The target is a bacterial dolichyl-phosphate beta-glucosyltransferase.

Target sequence: MKQTPFLSVIIPAYNEEKRLPPALMRIAHFLRTQPYPAEVLVVENGSTDGTAQVVRHFCAQELRPEDPFTVQLLHSEKGKGNAVKTGVMAARGEYLLISDTDLAVPIEEVSKFLPPALPARNYGIAIASREIPGAVRHGEPVYRHVMGRVFNLLVRLLAVPGIQDTQCGFKCFSREAARQIFPLQRISGWGFDVELLYIALHHGIPIVEIPVNWHYGEDSRVSPIRDTINMLSELLEIRRNGRAGLYDRAPVPPVTDELPAA

Starting minibinder sequence: MSHKERVQAAANRLKRAFRAEFERALRDLTRKSLRKIAEDGINVGKRLREFAANVDMAKRMFDERLIGVDIVADSL

Predicted complex (target, then binder):
């Protein structure tokens, strides 16, 4: 029986039949060299291609009995936010890493996010950053970088002050922080990442930016008008939710089997 | 001040902040890009043309984002 994991790697996947096999191989090779037990949770969320099948094939053909980690396929309702929440709620690790299938931030960077490199003291969320000293961007066109800085300003002004890069998908949560934050998640679209950080700040949970090596991958065409409408609308929704108290933790009712001291 | 006037004033402040950050980002990345092209000394003409195209794309995308801000403001 595998040990209780130190690290849970949560991978949301939607139509990723091509990216998952090499990503899982790279993650497995990395975890085989680590001194800690781990688990990998691939959460497919409504895929119409062979995403689930390639994960099952990987588990049948590439895992070894002596591996210090497990790989599990989970299913959630459609939506990246739903997939991440499902994985976090199933995860047993002391540290929970969210990582995308494209490995734009290589899995090996996670060592910077864990003790002893990042001490457990004041740890809540460690987020990958492309904007702080020590970060390296590989292959990104200048126009994308400029627009990313403008976008990050929007996020800082409206939701998450003090964070230079909120948009990198490689984020690691302590188990305690995740258990406080994820039950309060209300957004399933683009803004869920910012929402998690907003909730963290609302509860005084520490956020640390970690400089990473980041590899640009070309994406689909961008619609700046539509993207701005969606971004701004969701940021305003996050702020409205916060002002309405929807991110306040509900108190656990006291157990009153004890009489007051007289 | 009316609700519409308050929303438009907020949108205008946001757009001014965006323009300031856009100009800072463009200056910073221009300095870094030109330094790197010069240091490498390889394919300089091609890389300068690519950089100019990147600047044009950034300006077009930025203008479109400002339109998006106005659309949201008009809907509030």
């Amino acid at each position: 029986m595998k040990q209780t994991p130190f690290l849970s790697v949560i991978i949301p996947a939607y139509n990723e039949e091509k990216r998952l096999p090499p990503a899982l191989m790279r993650i497995a090779h990395f975890l085989r060299t680590q001194p800690y037990p781990a688990e990998v949770l691939v959460v497919e969320n409504g895929s119409t291609d062979g995403t689930a099948q390639v994960v099952r094939h990987f588990c049948a053909q590439e895992l070894r009995p002596e591996d210090p980690f497990t790989v599990q396929l989970l299913h959630s309702e459609k939506g990246k936010g739903n997939a991440v929440k499902t994985g976090v709620m199933a995860a047993r690790g002391e540290y929970l890493l969210i990582s995308d299938t494209d490995l734009a931030v290589p899995i090996e960077e996670v060592s910077k996010f864990l003790p002893p490199a990042l001490p457990a003291r004041n740890y809540g969320i460690a987020i990958a950053s492309r904007e702080i000293p020590g970060a390296v961007r590989h292959g990104e066109p200048v126009y994308r970088h400029v627009m990313g800085r403008v976008f990050n300003l929007l996020v800082r002004l409206l939701a998450v002050p003090g964070i230079q890069d909120t948009q990198c998908g490689f984020k690691c949560f302590s188990r305690e922080a995740a258990r406080q934050i994820f039950p309060l998640q209300r957004i399933s679209g683009w803004g869920f990442d910012v929402e998690l950080l907003y909730i963290a700040l609302h509860h005084g949970i520490p956020i640390v930016e970690i400089p990473v090596n980041w590899h640009y991958g070309e994406d689909s065409r961008v619609s700046p008008i539509r993207d701005t409408i969606n971004m701004l609308s969701e940021l305003l929704e996050i702020r409205r939710n916060g002002r309405a108290g929807l991110y306040d933790r509900a108190p656990v009712p006291p157990v009153t089997d004890e009489l007051p001291a007289a | 001040m009316s609700h519409k006037e308050r929303v438009q004033a907020a949108a205008n402040r946001l757009k001014r902040a965006f323009r300031a950050e856009f100009e800072r980002a463009l200056r910073d990345l221009t300095r870094k890009s030109l330094r790197k092209i010069a240091e490498d000394g390889i394919n300089v003409g091609k890389r300068l043309r690519e950089f100019a195209a990147n600047v044009d794309m950034a300006k077009r995308m930025f203008d479109e984002r400002l339109i998006g801000v106005d659309i949201v403001a008009d809907s509030l």

Every structure and outcome here is a computed prediction, plausible but not confirmed by measurement.

## Candidate 1

Would ordering F to L at position 18 give me a better binder than I have now?

Yes, it is predicted to be a better binder. On the binder's first helix, F18 rests against the target's V150 and L154. L18 keeps both and adds the target's L153. Elsewhere, binder L76 meets target L236, while binder L14 leaves target L232. The smaller side chain, still hydrophobic, may fit this nonpolar patch more easily than a rigid ring. This candidate becomes the current lead.

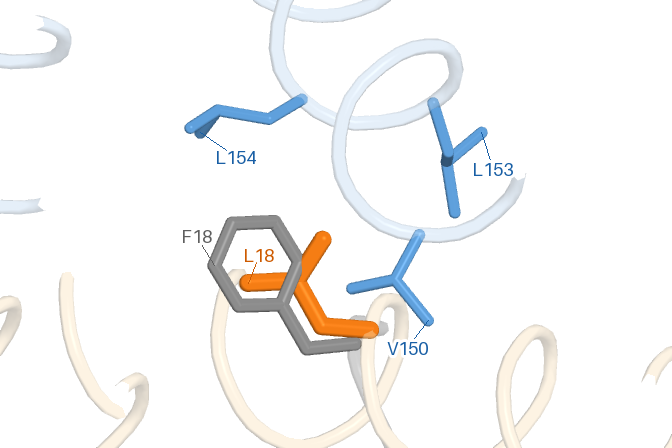
F to L at position 18, with the old side chain in gray, the new one in orange and target residues V150, L153 and L154 in blue. Each close-up shows one of several predicted models, with close polar atoms joined by dashes; some don't hold up in repeat predictions, and the text doesn't count them.

## Candidate 2

Is the variant with E to R at position 21 a stronger binder?

No, it is predicted to be far weaker. E21, on the binder's first helix, forms a salt bridge with target R149 and touches L153. R21 hydrogen-bonds to the R149 backbone and touches target V150 and L153, but it loses the bridge and sits near the target's positive R156. Binder A25 and L29 also lose contacts. Trading attraction for repulsion is the likely cost, and the lead keeps E21.

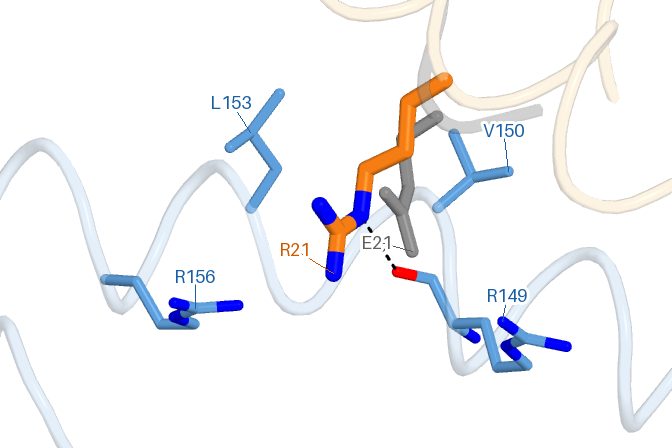
E to R at position 21, beside target R149, V150, L153 and R156.

## Candidate 3

How do L to M at position 18 and F to D at position 62 together affect binding?

Negatively, and the predicted loss is large. In the lead, binder L18 lies against target V150, L153 and L154, while F62, on the second helix, covers target M147 and V150. The variant cannot be placed reliably on the target. Burying a charged aspartate is a plausible cause, though neither change is tested alone. Both are dropped.

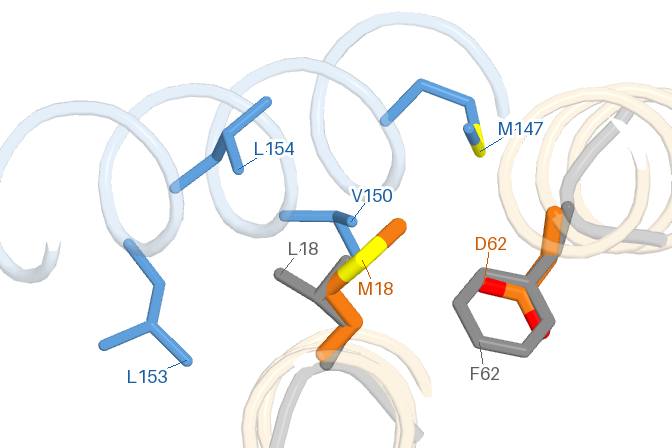
L to M at position 18 and F to D at position 62, overlaid on the lead's pose near target M147, V150, L153 and L154.

## Candidate 4

Is binding enhanced by A to L at position 25 with I to R at position 67?

No, predicted binding is diminished. Binder A25 touches target V146 and R149, whereas L25 keeps only R149. On the second helix, I67 rests on target I225, which R67 only grazes. Binder D28 loses its salt bridge to R149, binder R24 comes near that like charge, and binder L29 leaves target H145 and V146. Either change could be responsible, and neither is kept.

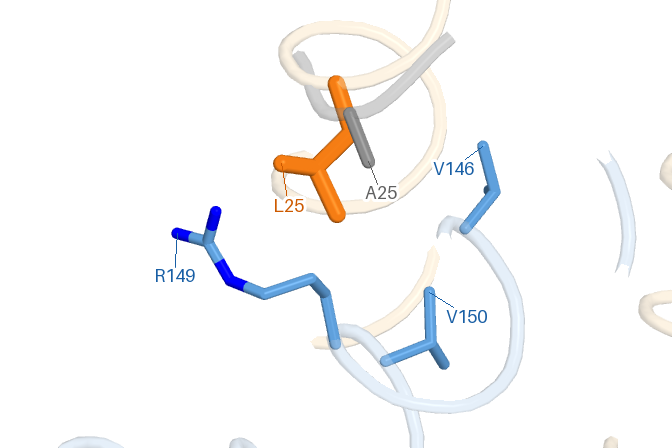
A to L at position 25, with target V146, R149 and V150.

## Candidate 5

Would ordering V to Q at position 69 give me a better binder?

No, a much worse one is expected. V69, on the binder's second helix, makes a hydrophobic contact with target L232. A longer, polar side chain probably suits that spot poorly, but the variant has no dependable modelled position from which to read new contacts. V69 stays.

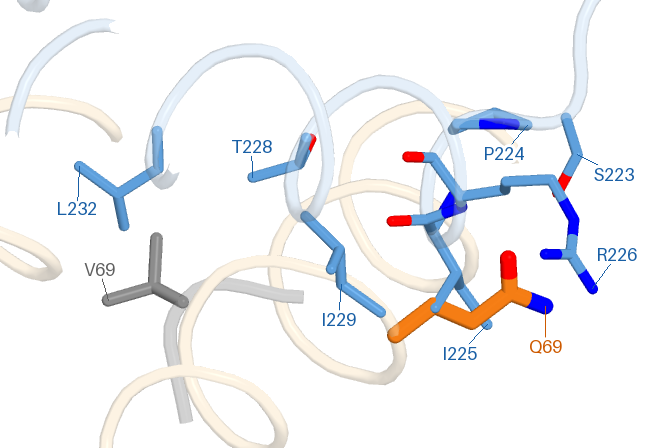
V to Q at position 69, overlaid on the lead's pose near target I225, T228, I229 and L232.

## Candidate 6

Does L to M at position 76 make a stronger binder?

No, it is predicted to bind about as well. L76, in the loop that ends the binder, touches target L236, and M76 does the same. Either hydrophobic side chain seems adequate here. The current lead keeps L76.

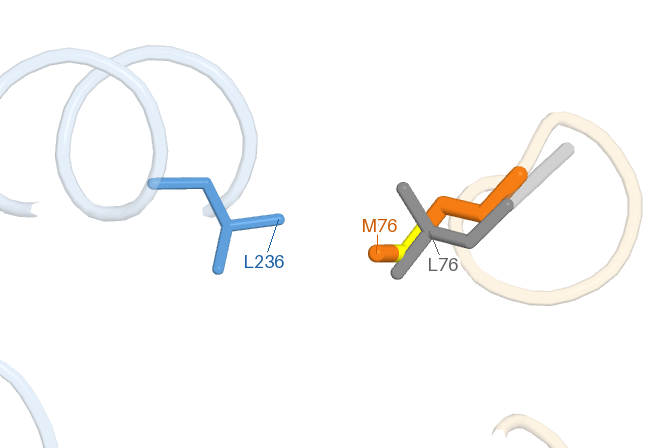
L to M at position 76, next to target L236.

## Candidate 7

What is the effect of L to N at position 18 on binding?

Negative, and strongly so in the prediction. Binder L18 sits among target V150, L153 and L154, but with N18 no trustworthy bound arrangement emerges. Asparagine is close to leucine in size, so polarity is the likelier problem: these nonpolar side chains offer its amide no hydrogen bonds. L18 stays.

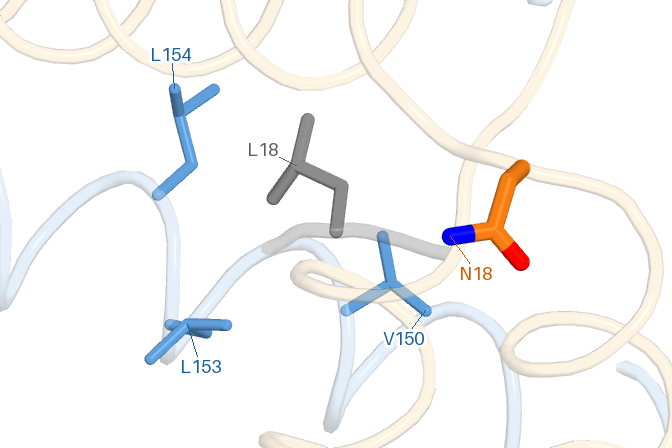
L to N at position 18, overlaid on the lead's pose beside target V150, L153 and L154.

## Candidate 8

Is binding enhanced by L to W at position 29?

No, modelled binding is greatly diminished. L29, on the binder's first helix, touches target V142, H145 and V146. W29 keeps all three and adds a hydrogen bond to H145. However, binder N54 loses its hydrogen bonds to the backbone of target V142 and Y143. The bulky ring may shift this end of the interface, costing more than it gains. The change is dropped.

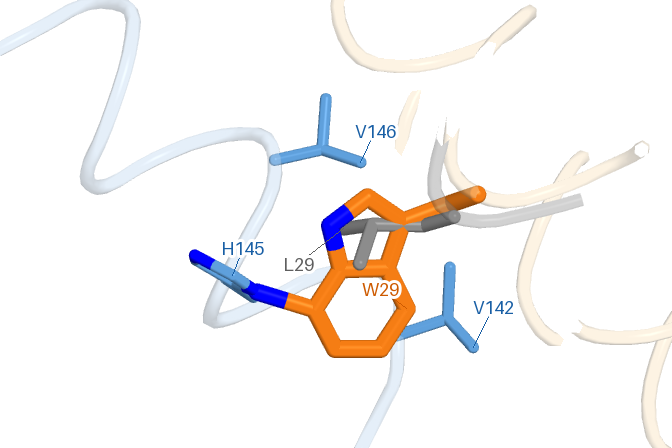
L to W at position 29, with target V142, H145 and V146.

## Candidate 9

Would ordering E to Q at position 64 improve on the binder I have now?

No, the prediction is an equivalent binder. E64, on the binder's second helix, lies against target P224 and I225, as does Q64. Binder R24 comes near target R149 with no evident net penalty. With no salt bridge to lose, position 64 appears not to need its charge. The lead is unchanged.

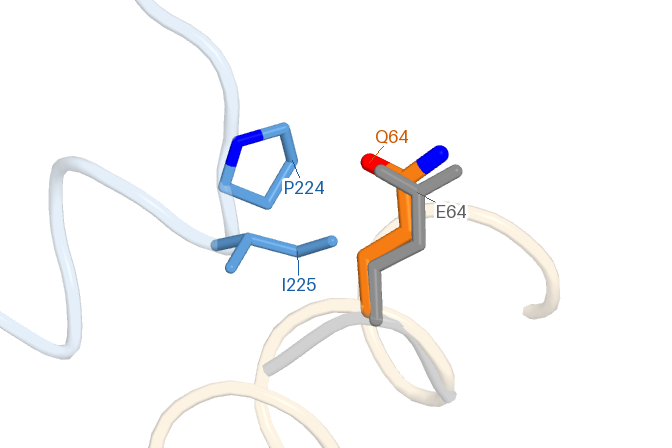
E to Q at position 64, beside target P224 and I225.

## Candidate 10

Is the variant with D to Y at position 28 and F to L at position 51 a stronger binder?

Yes, it is computed to be stronger. On the first helix, D28 forms a salt bridge with target R149, which Y28 merely brushes. On the second, L51 touches target V142 just as F51 does. Binder F22 gains target M147, and binder L29 loses V142. These contacts do not clearly explain the gain, and neither change can be credited alone. Both enter the current lead.

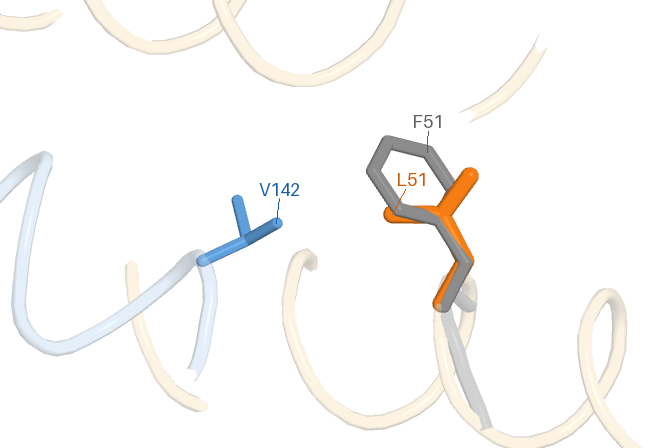
F to L at position 51, next to target V142.

## Candidate 11

What is the effect of N to A at position 54 with M to F at position 57?

Negative, by a wide predicted margin. On the binder's second helix, N54 hydrogen-bonds to the backbone of target V142 and Y143, and M57 leans on Y143. The variant's placement is too uncertain to describe. An alanine side chain cannot make those bonds, which may explain the loss, though the ring at 57 could contribute. Neither change is kept.

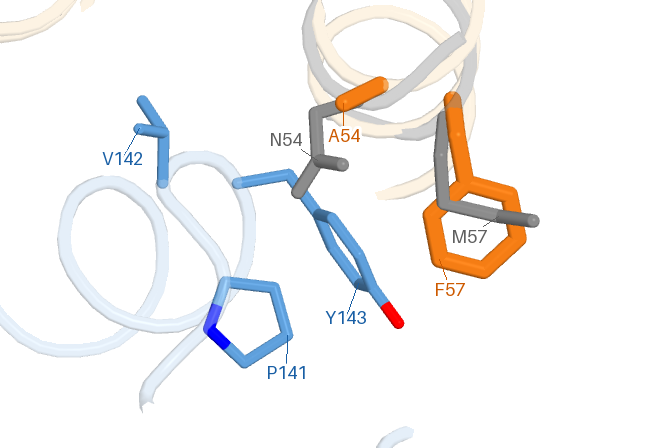
N to A at position 54 and M to F at position 57, with target P141, V142 and Y143.

## Candidate 12

Is binding enhanced by F to W at position 22 with G to S at position 68?

No, it is expected to fall sharply. F22, on the first helix, fits against target V146, M147 and V150. G68, on the second, skims target I225, T228 and I229. Both changes add bulk, so crowding is possible, but there is no reliable model of the bound variant to show where. The lead keeps F22 and G68.

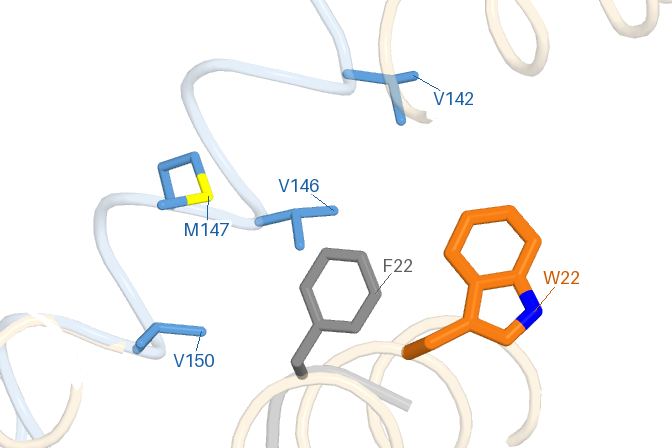
F to W at position 22, overlaid on the lead's pose near target V142, V146, M147 and V150.

## Candidate 13

Would ordering R to M at position 65 give me a better binder?

Yes, a better binder is predicted. R65, on the binder's second helix, touches target M147, F151 and T228, hydrogen-bonding to T228 and the M147 backbone. M65 gives up those bonds but keeps all three neighbours and adds target V150 and L154. Binder E21 also gains V150, while binder L18 loses target L153. A flexible, uncharged side chain probably suits these largely hydrophobic surroundings better. M65 joins the current lead.

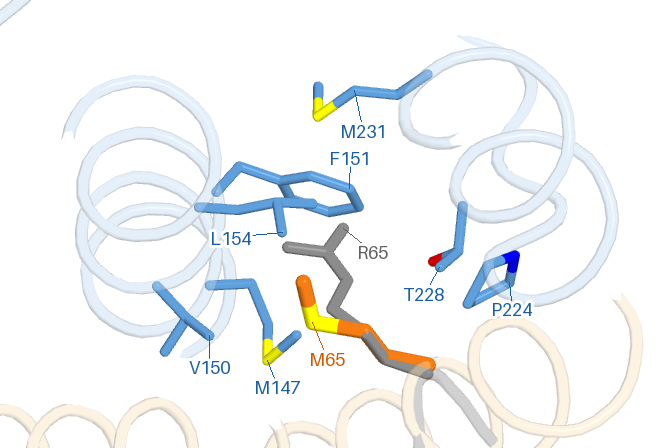
R to M at position 65, among target M147, V150, F151, L154 and T228.

## Candidate 14

Is the variant with N to Y at position 54 and M to N at position 65 a stronger binder?

No, it is predicted to be much weaker, and its position on the target is unresolved. Tyrosine replaces the binder amide that bonds to the backbone of target V142 and Y143. Asparagine puts a short, polar group where binder M65 spans a hydrophobic patch. Either could do harm, and both are dropped.

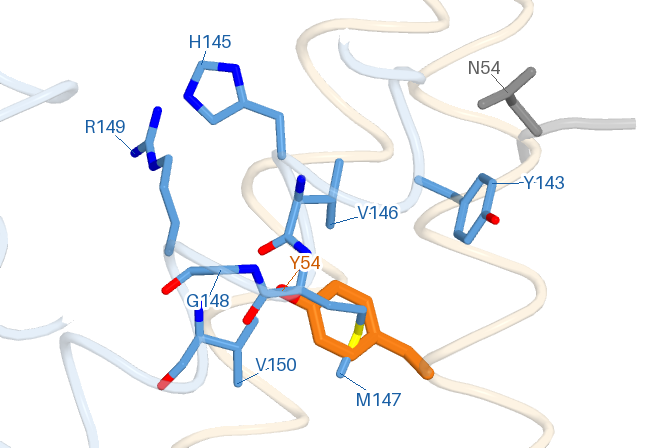
N to Y at position 54, overlaid on the lead's pose with target Y143, H145, V146 and M147.

## Candidate 15

What is the effect of A to V at position 25?

Neutral, according to the prediction. Binder A25 and V25 both touch target V146 and R149. There seems to be room for a slightly larger side chain, but it finds no new partner. The lead keeps A25.

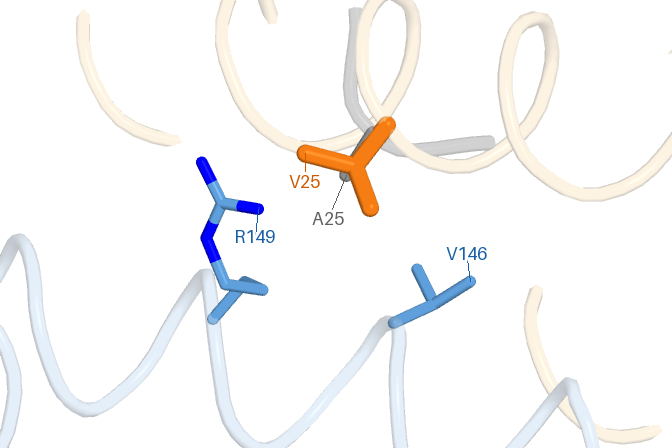
A to V at position 25, beside target V146 and R149.

## What the predictions favor

The best design is candidate 13, predicted to bind far better than the start. It carries F to L at position 18, D to Y at position 28, F to L at position 51 and R to M at position 65.

Final sequence: MSHKERVQAAANRLKRALRAEFERALRYLTRKSLRKIAEDGINVGKRLRELAANVDMAKRMFDEMLIGVDIVADSL

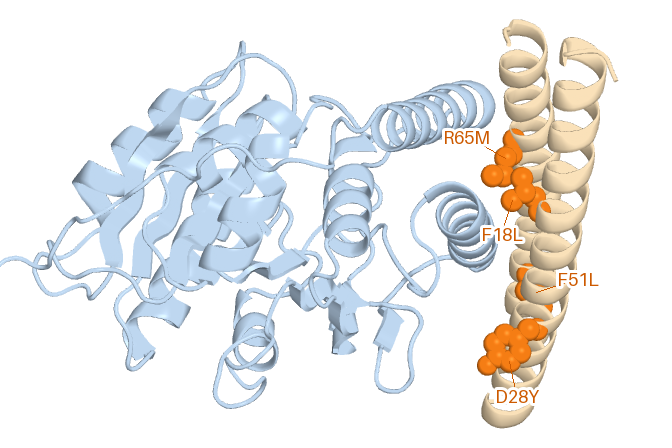
The whole final complex, with the target in pale blue, the binder in pale orange and side chains that differ from the start as orange spheres.

The predictions favor a hydrophobic binder face over the target's V146, M147, V150, F151 and L154. Binder positions 18, 22, 62 and 65 supply it, with leucine preferred at 18, methionine at 65, and phenylalanine retained at 22 and 62. Binder I67, V69 and L76 extend this face to target I225, L232 and L236.

They also favor two polar anchors on the binder: an acidic residue at 21 for target R149, and asparagine at 54 for the backbone of target V142 and Y143, although position 54 is never changed alone. The salt bridge from binder position 28 appears dispensable, and conservative changes at 25, 64 and 76 make little difference.

For predicted binding, avoid polar side chains at binder positions 18 and 69, a positive charge at 21 and a bulky ring at 29. Paired changes suggest, less firmly, avoiding charge at 62 and 67 and extra bulk at 22 and 68.